# Nanobody mutations at the interface with a YdhG-like protein

The target was a YdhG-like domain-containing protein from Alphaproteobacteria.

Target sequence: MPAAFKDAAVQAVFDQYEADVRDKLLSLRDLIFDQAALIPSVGPLSESLKWGQPAYHPVANRIGTTVRLDAIPGSGGAVALYVPCSTTLISDILTRYPDVFDSQGKRALVFAPDTPIPESELRHGIAMALTYHRRNVL

Starting nanobody, numbered sequentially along the chain: EVQLVESGGGLVQTGDSLRLSCAASGSISGLSIMAWFRQAPGKQRELVARVMGETNPIYADFAKVRFTISRDTAKQTVYLQMSSLRPEDTAVYYCAVKDFDVAYWGQGTQVTVSS

In silico complex, binder last:
Amino acid sequence: MPAAFKDAAVQAVFDQYEADVRDKLLSLRDLIFDQAALIPSVGPLSESLKWGQPAYHPVANRIGTTVRLDAIPGSGGAVALYVPCSTTLISDILTRYPDVFDSQGKRALVFAPDTPIPESELRHGIAMALTYHRRNVL
Amino acid sequence: EVQLVESGGGLVQTGDSLRLSCAASGSISGLSIMAWFRQAPGKQRELVARVMGETNPIYADFAKVRFTISRDTAKQTVYLQMSSLRPEDTAVYYCAVKDFDVAYWGQGTQVTVSS
Repeated sequence: MPAAFKDAAVQAVFDQYEADVRDKLLSLRDLIFDQAALIPSVGPLSESLKWGQPAYHPVANRIGTTVRLDAIPGSGGAVALYVPCSTTLISDILTRYPDVFDSQGKRALVFAPDTPIPESELRHGIAMALTYHRRNVL
Repeated sequence: EVQLVESGGGLVQTGDSLRLSCAASGSISGLSIMAWFRQAPGKQRELVARVMGETNPIYADFAKVRFTISRDTAKQTVYLQMSSLRPEDTAVYYCAVKDFDVAYWGQGTQVTVSS
């Protein structure tokens, strides 16, 4: 079941995307909430806007890091899942799943408009982001 | 080091238009977010609009009919065209840039809309 929007401002941002882009971003949103629900230590998620980007992190401190979603400008409908570029998350995910994801530097996984989302691998990548501070990697 | 210089604020009457400009000095990426925020007295700073690159603007609900954000990447400049201004739009308007994990803020420009 898709998670309901609790913040009208976040819903309004999703409504501003073109339909195909919005549908793909909503799919990524569903995976984020699904993974949070499967990991008891993550607890409830905060959904907010950061610089006009839908943003997700565990409400409780020191569990995970912030995941952001957005369209990629000028790409014909590609979308991205962003993580803080100060983390090792993109490198860690690409090491675990070679040849599965496209990426942009240290900050994003990139999803082309007509390519299926690799859900199994992405669910694990999302779990890594949502538990980032619990893995003692510093 | 990135510095932001806003211009275009002032005192206007209800129904007037204003165009705000903000130029960034220093190097920012073409995929940075350039944005306008505003803060009215006694209120929290709120997003007005943002743009990544030169396309895909996102607006707050109050802004999406009356305001237009645009960006000239070559000049590293962001604009906010404000139309049909109302007294409720009175605020300090801040230019801001997020480049990777780093945020830069301008000093702000006052917009005052009289009835």

Every complex described here was modeled, and the binding outcomes are predictions drawn from those models, not measurements.

## CDR2 near the target's Pro73

The first mutant changed methionine 52 to lysine, at a CDR2 position that rested against the target's Pro73. Predicted affinity fell sharply relative to the parent, the best design so far and here the starting nanobody. No reliable pose emerged, perhaps because a charge suited this nonpolar contact poorly.

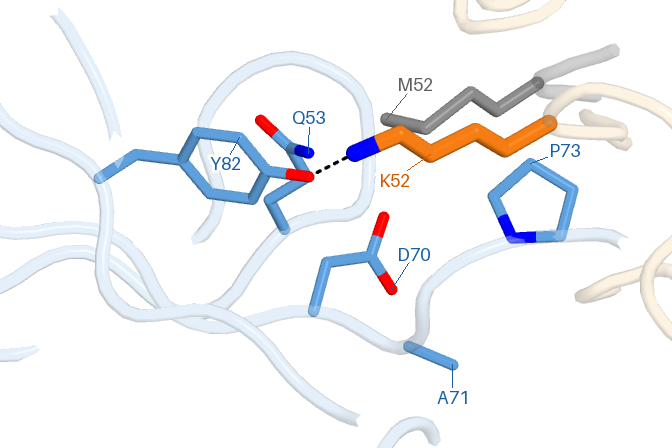
Methionine 52 to lysine near the target's Asp70, Pro73 and Tyr82, with the old side chain gray, the new one orange and target residues blue. Each close-up shows one of several predicted models, with close polar atoms joined by dashes; the description keeps to bonds found in a majority of the models.

Mutating threonine 55 to glutamate altered a CDR2 residue that only grazed the target's Pro73 and Gly74. Predicted affinity was lower. The glutamate hydrogen-bonded to the Gly74 backbone, but this may not have repaid the cost of drawing a charge out of water.

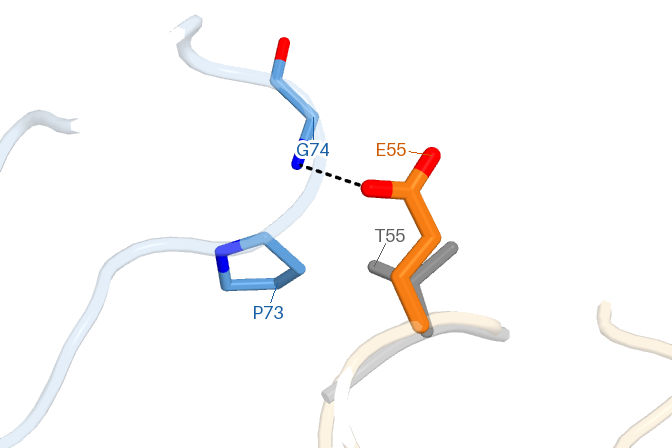
Threonine 55 to glutamate beside the target's Pro73 and Gly74.

## Charged contacts and neighboring loop positions

A CDR3 mutant combined lysine 98 to arginine with aspartate 101 to valine. Lys98 lay against the target's Trp51, near the like-charged Arg68, while Asp101 touched the target's Pro84 and Cys85 and hydrogen-bonded to the backbone of Cys85 and Ser86. Predicted affinity dropped steeply, and the pose became uncertain. Valine's side chain cannot form those bonds and arginine retains the positive charge, so either could have contributed.

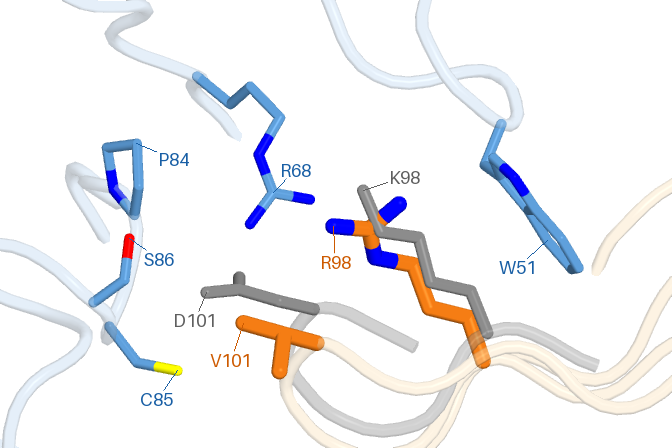
Lysine 98 to arginine and aspartate 101 to valine, with the target's Trp51, Arg68, Pro84, Cys85 and Ser86.

Arginine 50 to tyrosine was paired with valine 97 to leucine. Arg50, in CDR2, formed a salt bridge with the target's Asp70 and a hydrogen bond to its Gly52 backbone; Val97, in CDR3, brushed its Trp51. Predicted affinity was far lower, with no dependable pose. Loss of the charge pair was a plausible cause, although the mutations were not separated.

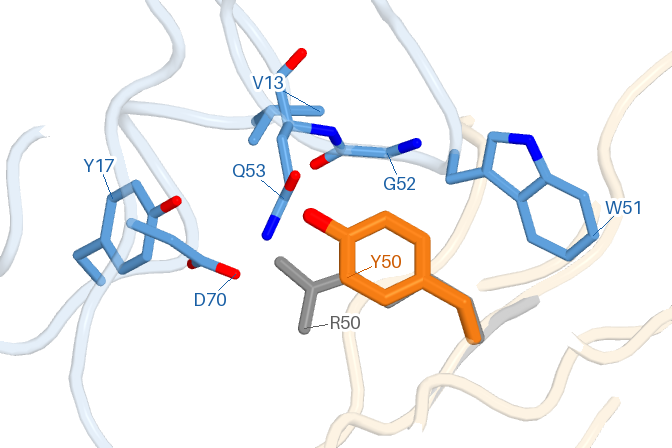
Arginine 50 to tyrosine, laid onto the parent's pose near the target's Trp51, Gly52 and Asp70.

Another mutant joined asparagine 56 to leucine with phenylalanine 100 to glycine. Asn56, in CDR2, skimmed the target's Pro73, and Phe100, in CDR3, leaned on its Arg107. Predicted affinity rose, and this mutant became the parent. Leu56 made no persistent contact and Gly100 scarcely reached Arg107, so the contacts neither explained the gain nor assigned it to one mutation.

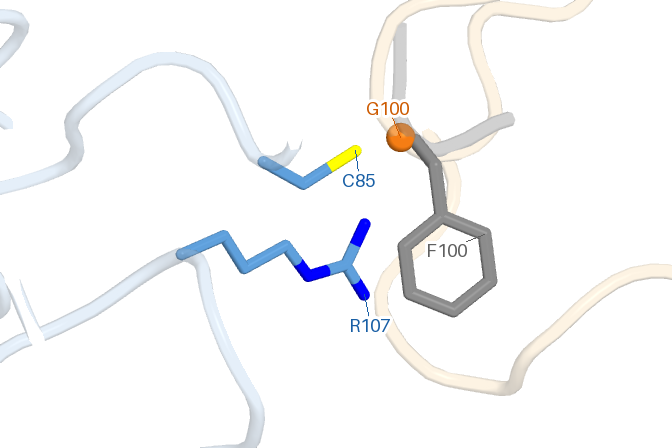
Phenylalanine 100 to glycine beside the target's Cys85 and Arg107.

Tyrosine 59 to glutamine was tested with alanine 96 to tyrosine. The backbone of Tyr59, in CDR2, hydrogen-bonded to the target's Gln16, and Ala96, at the base of CDR3, touched its Trp51. A large fall in predicted affinity followed, without a settled pose. A backbone bond can survive substitution, which made crowding at position 96 the likelier, though unproven, explanation.

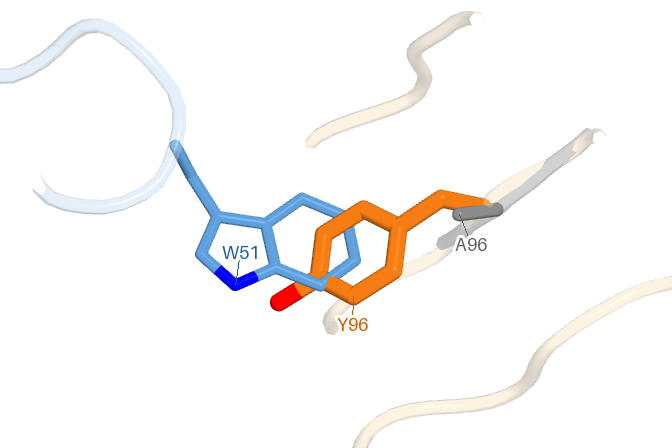
Alanine 96 to tyrosine, laid onto the parent's pose beside the target's Trp51.

## Across the three binding loops

Methionine 52 to isoleucine revisited the residue lying against the target's Pro73. Predicted affinity was much lower, although isoleucine still made that contact. Together with the lysine mutant, this suggested a need for a side chain that was both uncharged and flexible, like unbranched methionine.

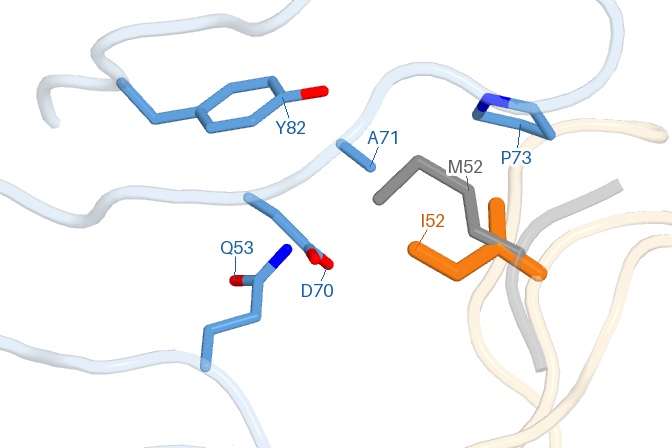
Methionine 52 to isoleucine near the target's Gln53, Ala71, Pro73 and Tyr82.

Serine 29 to lysine accompanied glycine 100 to serine. Ser29, in CDR1, had no lasting target contact, and Gly100 lightly touched the target's Arg107. Predicted affinity declined. Lys29 also stayed clear of the target, while Ser100 grazed its Cys85 and Arg107. Reduced loop flexibility or the added charge might have mattered, but the contacts offered little guidance.

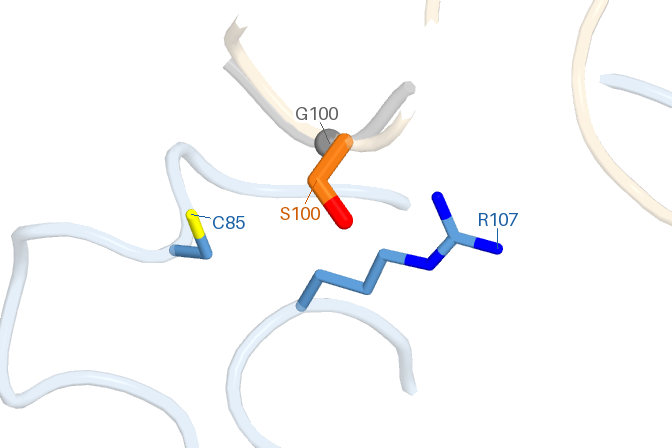
Glycine 100 to serine beside the target's Cys85 and Arg107.

Arginine 50 to asparagine changed only the partner of the target's Asp70. Predicted affinity fell markedly, and the nanobody could not be placed with confidence. Like tyrosine, asparagine is neutral, so both results pointed to a need for arginine's positive charge, and perhaps its reach.

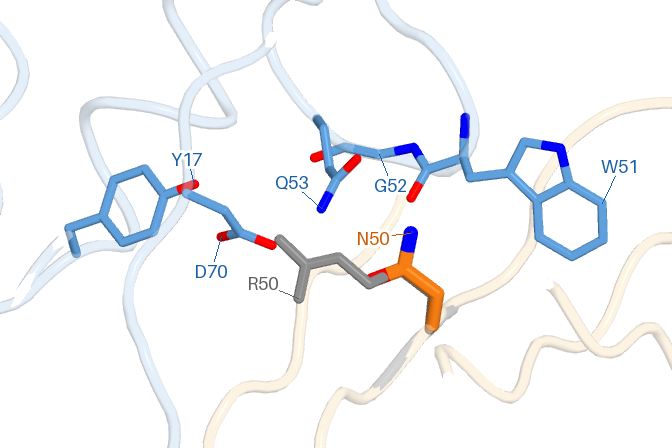
Arginine 50 to asparagine, laid onto the parent's pose near the target's Trp51, Gly52 and Asp70.

Isoleucine 58 to leucine was combined with aspartate 101 to glycine. Ile58, in CDR2, sat against the target's helical Val13 and Gln16, while Asp101 engaged the target loop from Pro84 to Ser86 through packing and hydrogen bonds. The mutant had far lower predicted affinity and no reliable pose. Glycine, like valine earlier, removed the carboxylate, but altered packing at position 58 could also have been responsible.

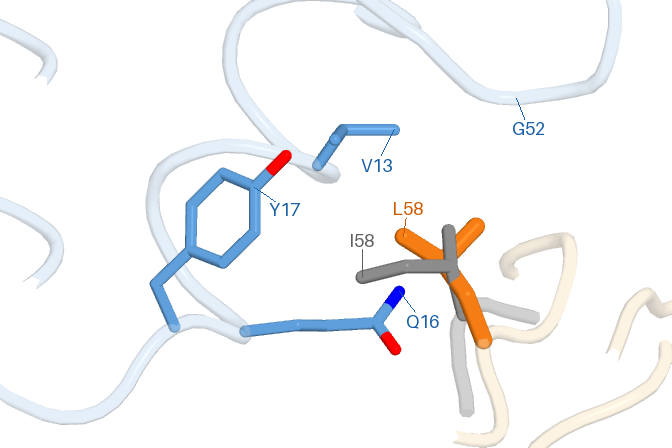
Isoleucine 58 to leucine near the target's Val13, Gln16 and Tyr17.

Within CDR2, glycine 53 to aspartate was made alongside tyrosine 59 to threonine. Gly53 just reached the target's Pro73, and Tyr59 supplied the backbone bond to its Gln16. Predicted affinity dropped heavily, leaving the pose unresolved. Replacing glycine may have strained the loop, or the tyrosine ring, absent from both mutants at position 59, may have supported it.

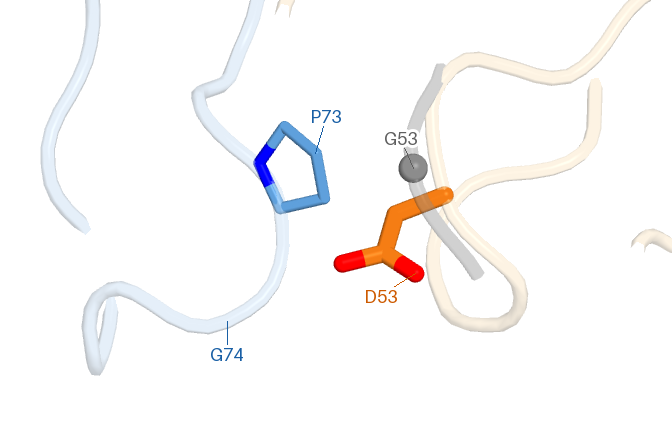
Glycine 53 to aspartate beside the target's Pro73 and Gly74.

## Around the target's Trp51

In CDR1, isoleucine 33 to serine replaced a side chain nestled against the target's Trp51 and Gln53. Predicted affinity was greatly reduced, and no convincing pose remained. Small, polar serine probably left part of the tryptophan ring uncovered.

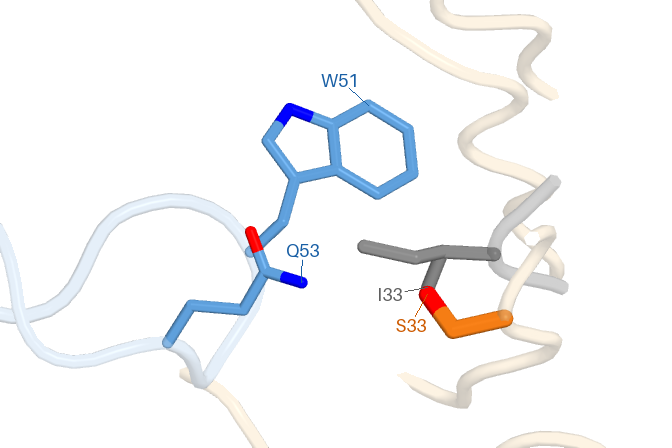
Isoleucine 33 to serine beside the target's Trp51 and Gln53.

Alanine 96 to leucine enlarged another residue touching the target's Trp51. Predicted affinity again fell steeply, with no trustworthy pose. Since both leucine and tyrosine add bulk, the likely reading was that the small alanine left room the ring needed.

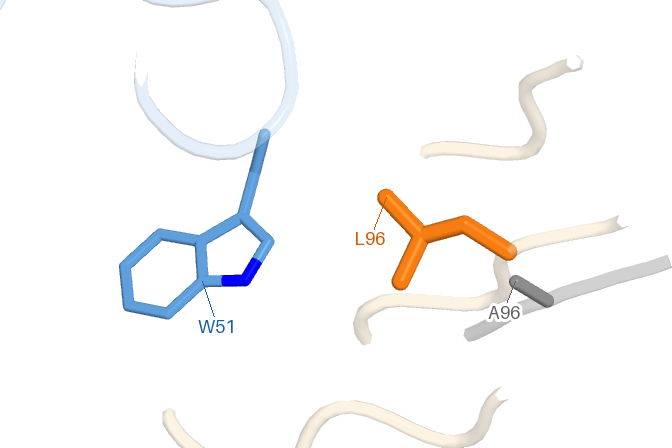
Alanine 96 to leucine beside the target's Trp51.

Lysine 98 to alanine shortened the residue that contacted the target's Trp51 and lay near its Arg68. Predicted affinity was higher, and the mutation was carried forward. Ala98 still touched Trp51 but placed no positive charge near Arg68. Relief of repulsion was the probable reason, and the earlier arginine would have offered no such relief.

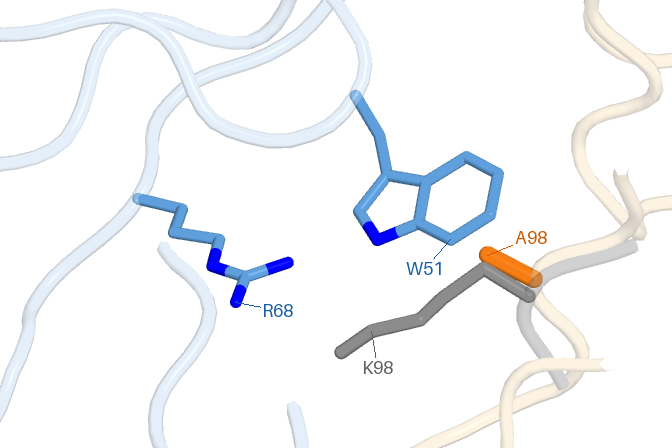
Lysine 98 to alanine with the target's Trp51 and Arg68.

## CDR2 beside the target's Gln16 and Tyr17

Proline 57 to lysine affected a residue in marginal contact with the target's Gln16. Predicted affinity rose, making this mutant the parent. Lys57 remained peripheral, but the nanobody's Arg50 gained packing against the target's Gly52 and hydrogen bonds to its Trp51 and Gly52 backbone, the latter also seen in the starting design. Removing the rigid proline may have let CDR2 settle more favorably.

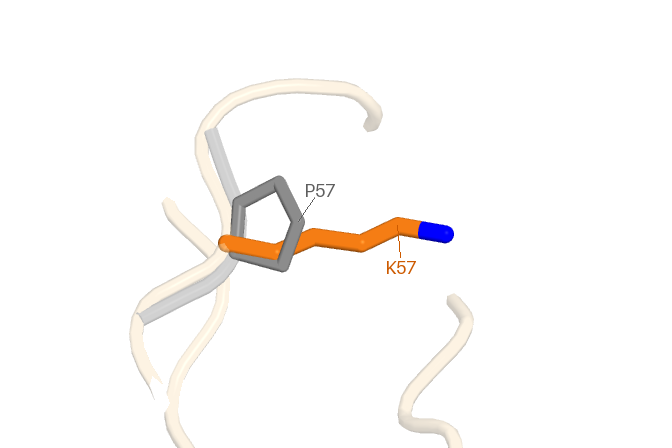
Proline 57 to lysine, with no target residue near enough to be drawn.

Isoleucine 58 to serine altered a residue that now lay against the target's Val13, Gln16 and Tyr17. Predicted affinity was far lower, and the pose was indeterminate. Serine presumably could not cover this largely nonpolar patch. The earlier leucine mutant hinted that shape also mattered, but it had carried another mutation.

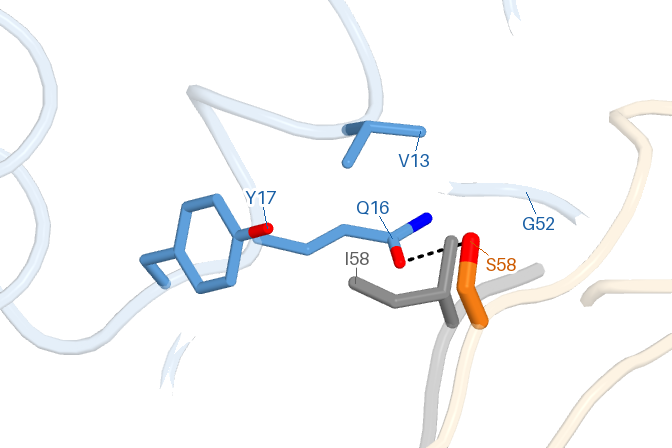
Isoleucine 58 to serine near the target's Val13, Gln16 and Tyr17.

Leucine 56 to phenylalanine enlarged a residue that had by then settled against the target's Tyr17, Ala71 and Pro73. Predicted affinity fell substantially. Phe56 kept those neighbors, but the nanobody's Arg50 lost its hydrogen bonds to the target's Trp51 and Gly52 backbone and its packing against Gly52. The larger ring may have nudged CDR2 out of position.

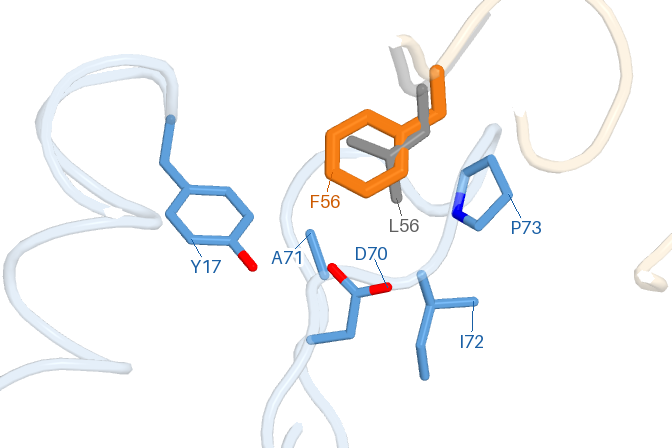
Leucine 56 to phenylalanine near the target's Tyr17, Ala71 and Pro73.

## What the target asks of a binder

The best design carried asparagine 56 to leucine, proline 57 to lysine, lysine 98 to alanine and phenylalanine 100 to glycine. Its predicted affinity was far higher than the starting nanobody's, and its interface was modeled with confidence.

Final sequence: EVQLVESGGGLVQTGDSLRLSCAASGSISGLSIMAWFRQAPGKQRELVARVMGETLKIYADFAKVRFTISRDTAKQTVYLQMSSLRPEDTAVYYCAVADGDVAYWGQGTQVTVSS

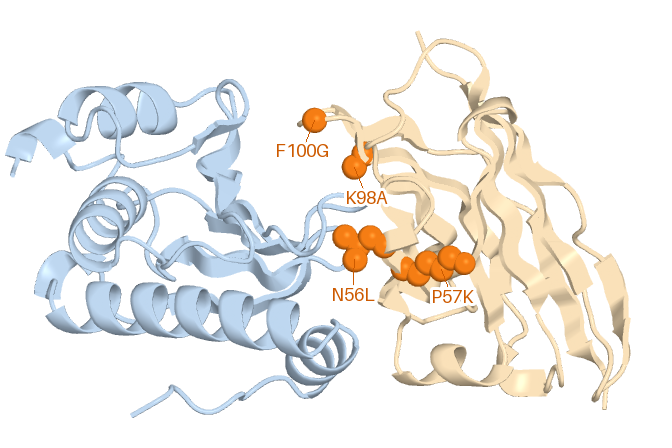
The final complex, with the target pale blue, the nanobody pale orange and side chains differing from the start as orange spheres.

The predictions favored a close, nonpolar enclosure for the target's Trp51, formed by the nanobody's Ile33, Ala35, Phe37, Ala96, Ala98, Ala103 and Trp105. Of the positions tested there, 33 called for hydrophobic bulk, 96 for a small side chain and 98 for a neutral one near the target's Arg68.

In CDR2, they favored Arg50 paired with the target's Asp70, flexible Met52 on its Pro73, medium-sized Leu56 against its Tyr17, Ala71 and Pro73, and hydrophobic Ile58 against its Val13, Gln16 and Tyr17. Lysine was preferred to proline at 57. The nanobody's Tyr59 backbone bond to the target's Gln16 and its Asp101 bond to the target's Cys85 backbone also persisted, although those residues, like Gly100, were only changed in combination with others.

The models argued against neutral replacements for the nanobody's Arg50, lysine or isoleucine at 52, glutamate at 55, an aromatic ring at 56, serine at 33 or 58, added bulk at 96 and positive charge at 98.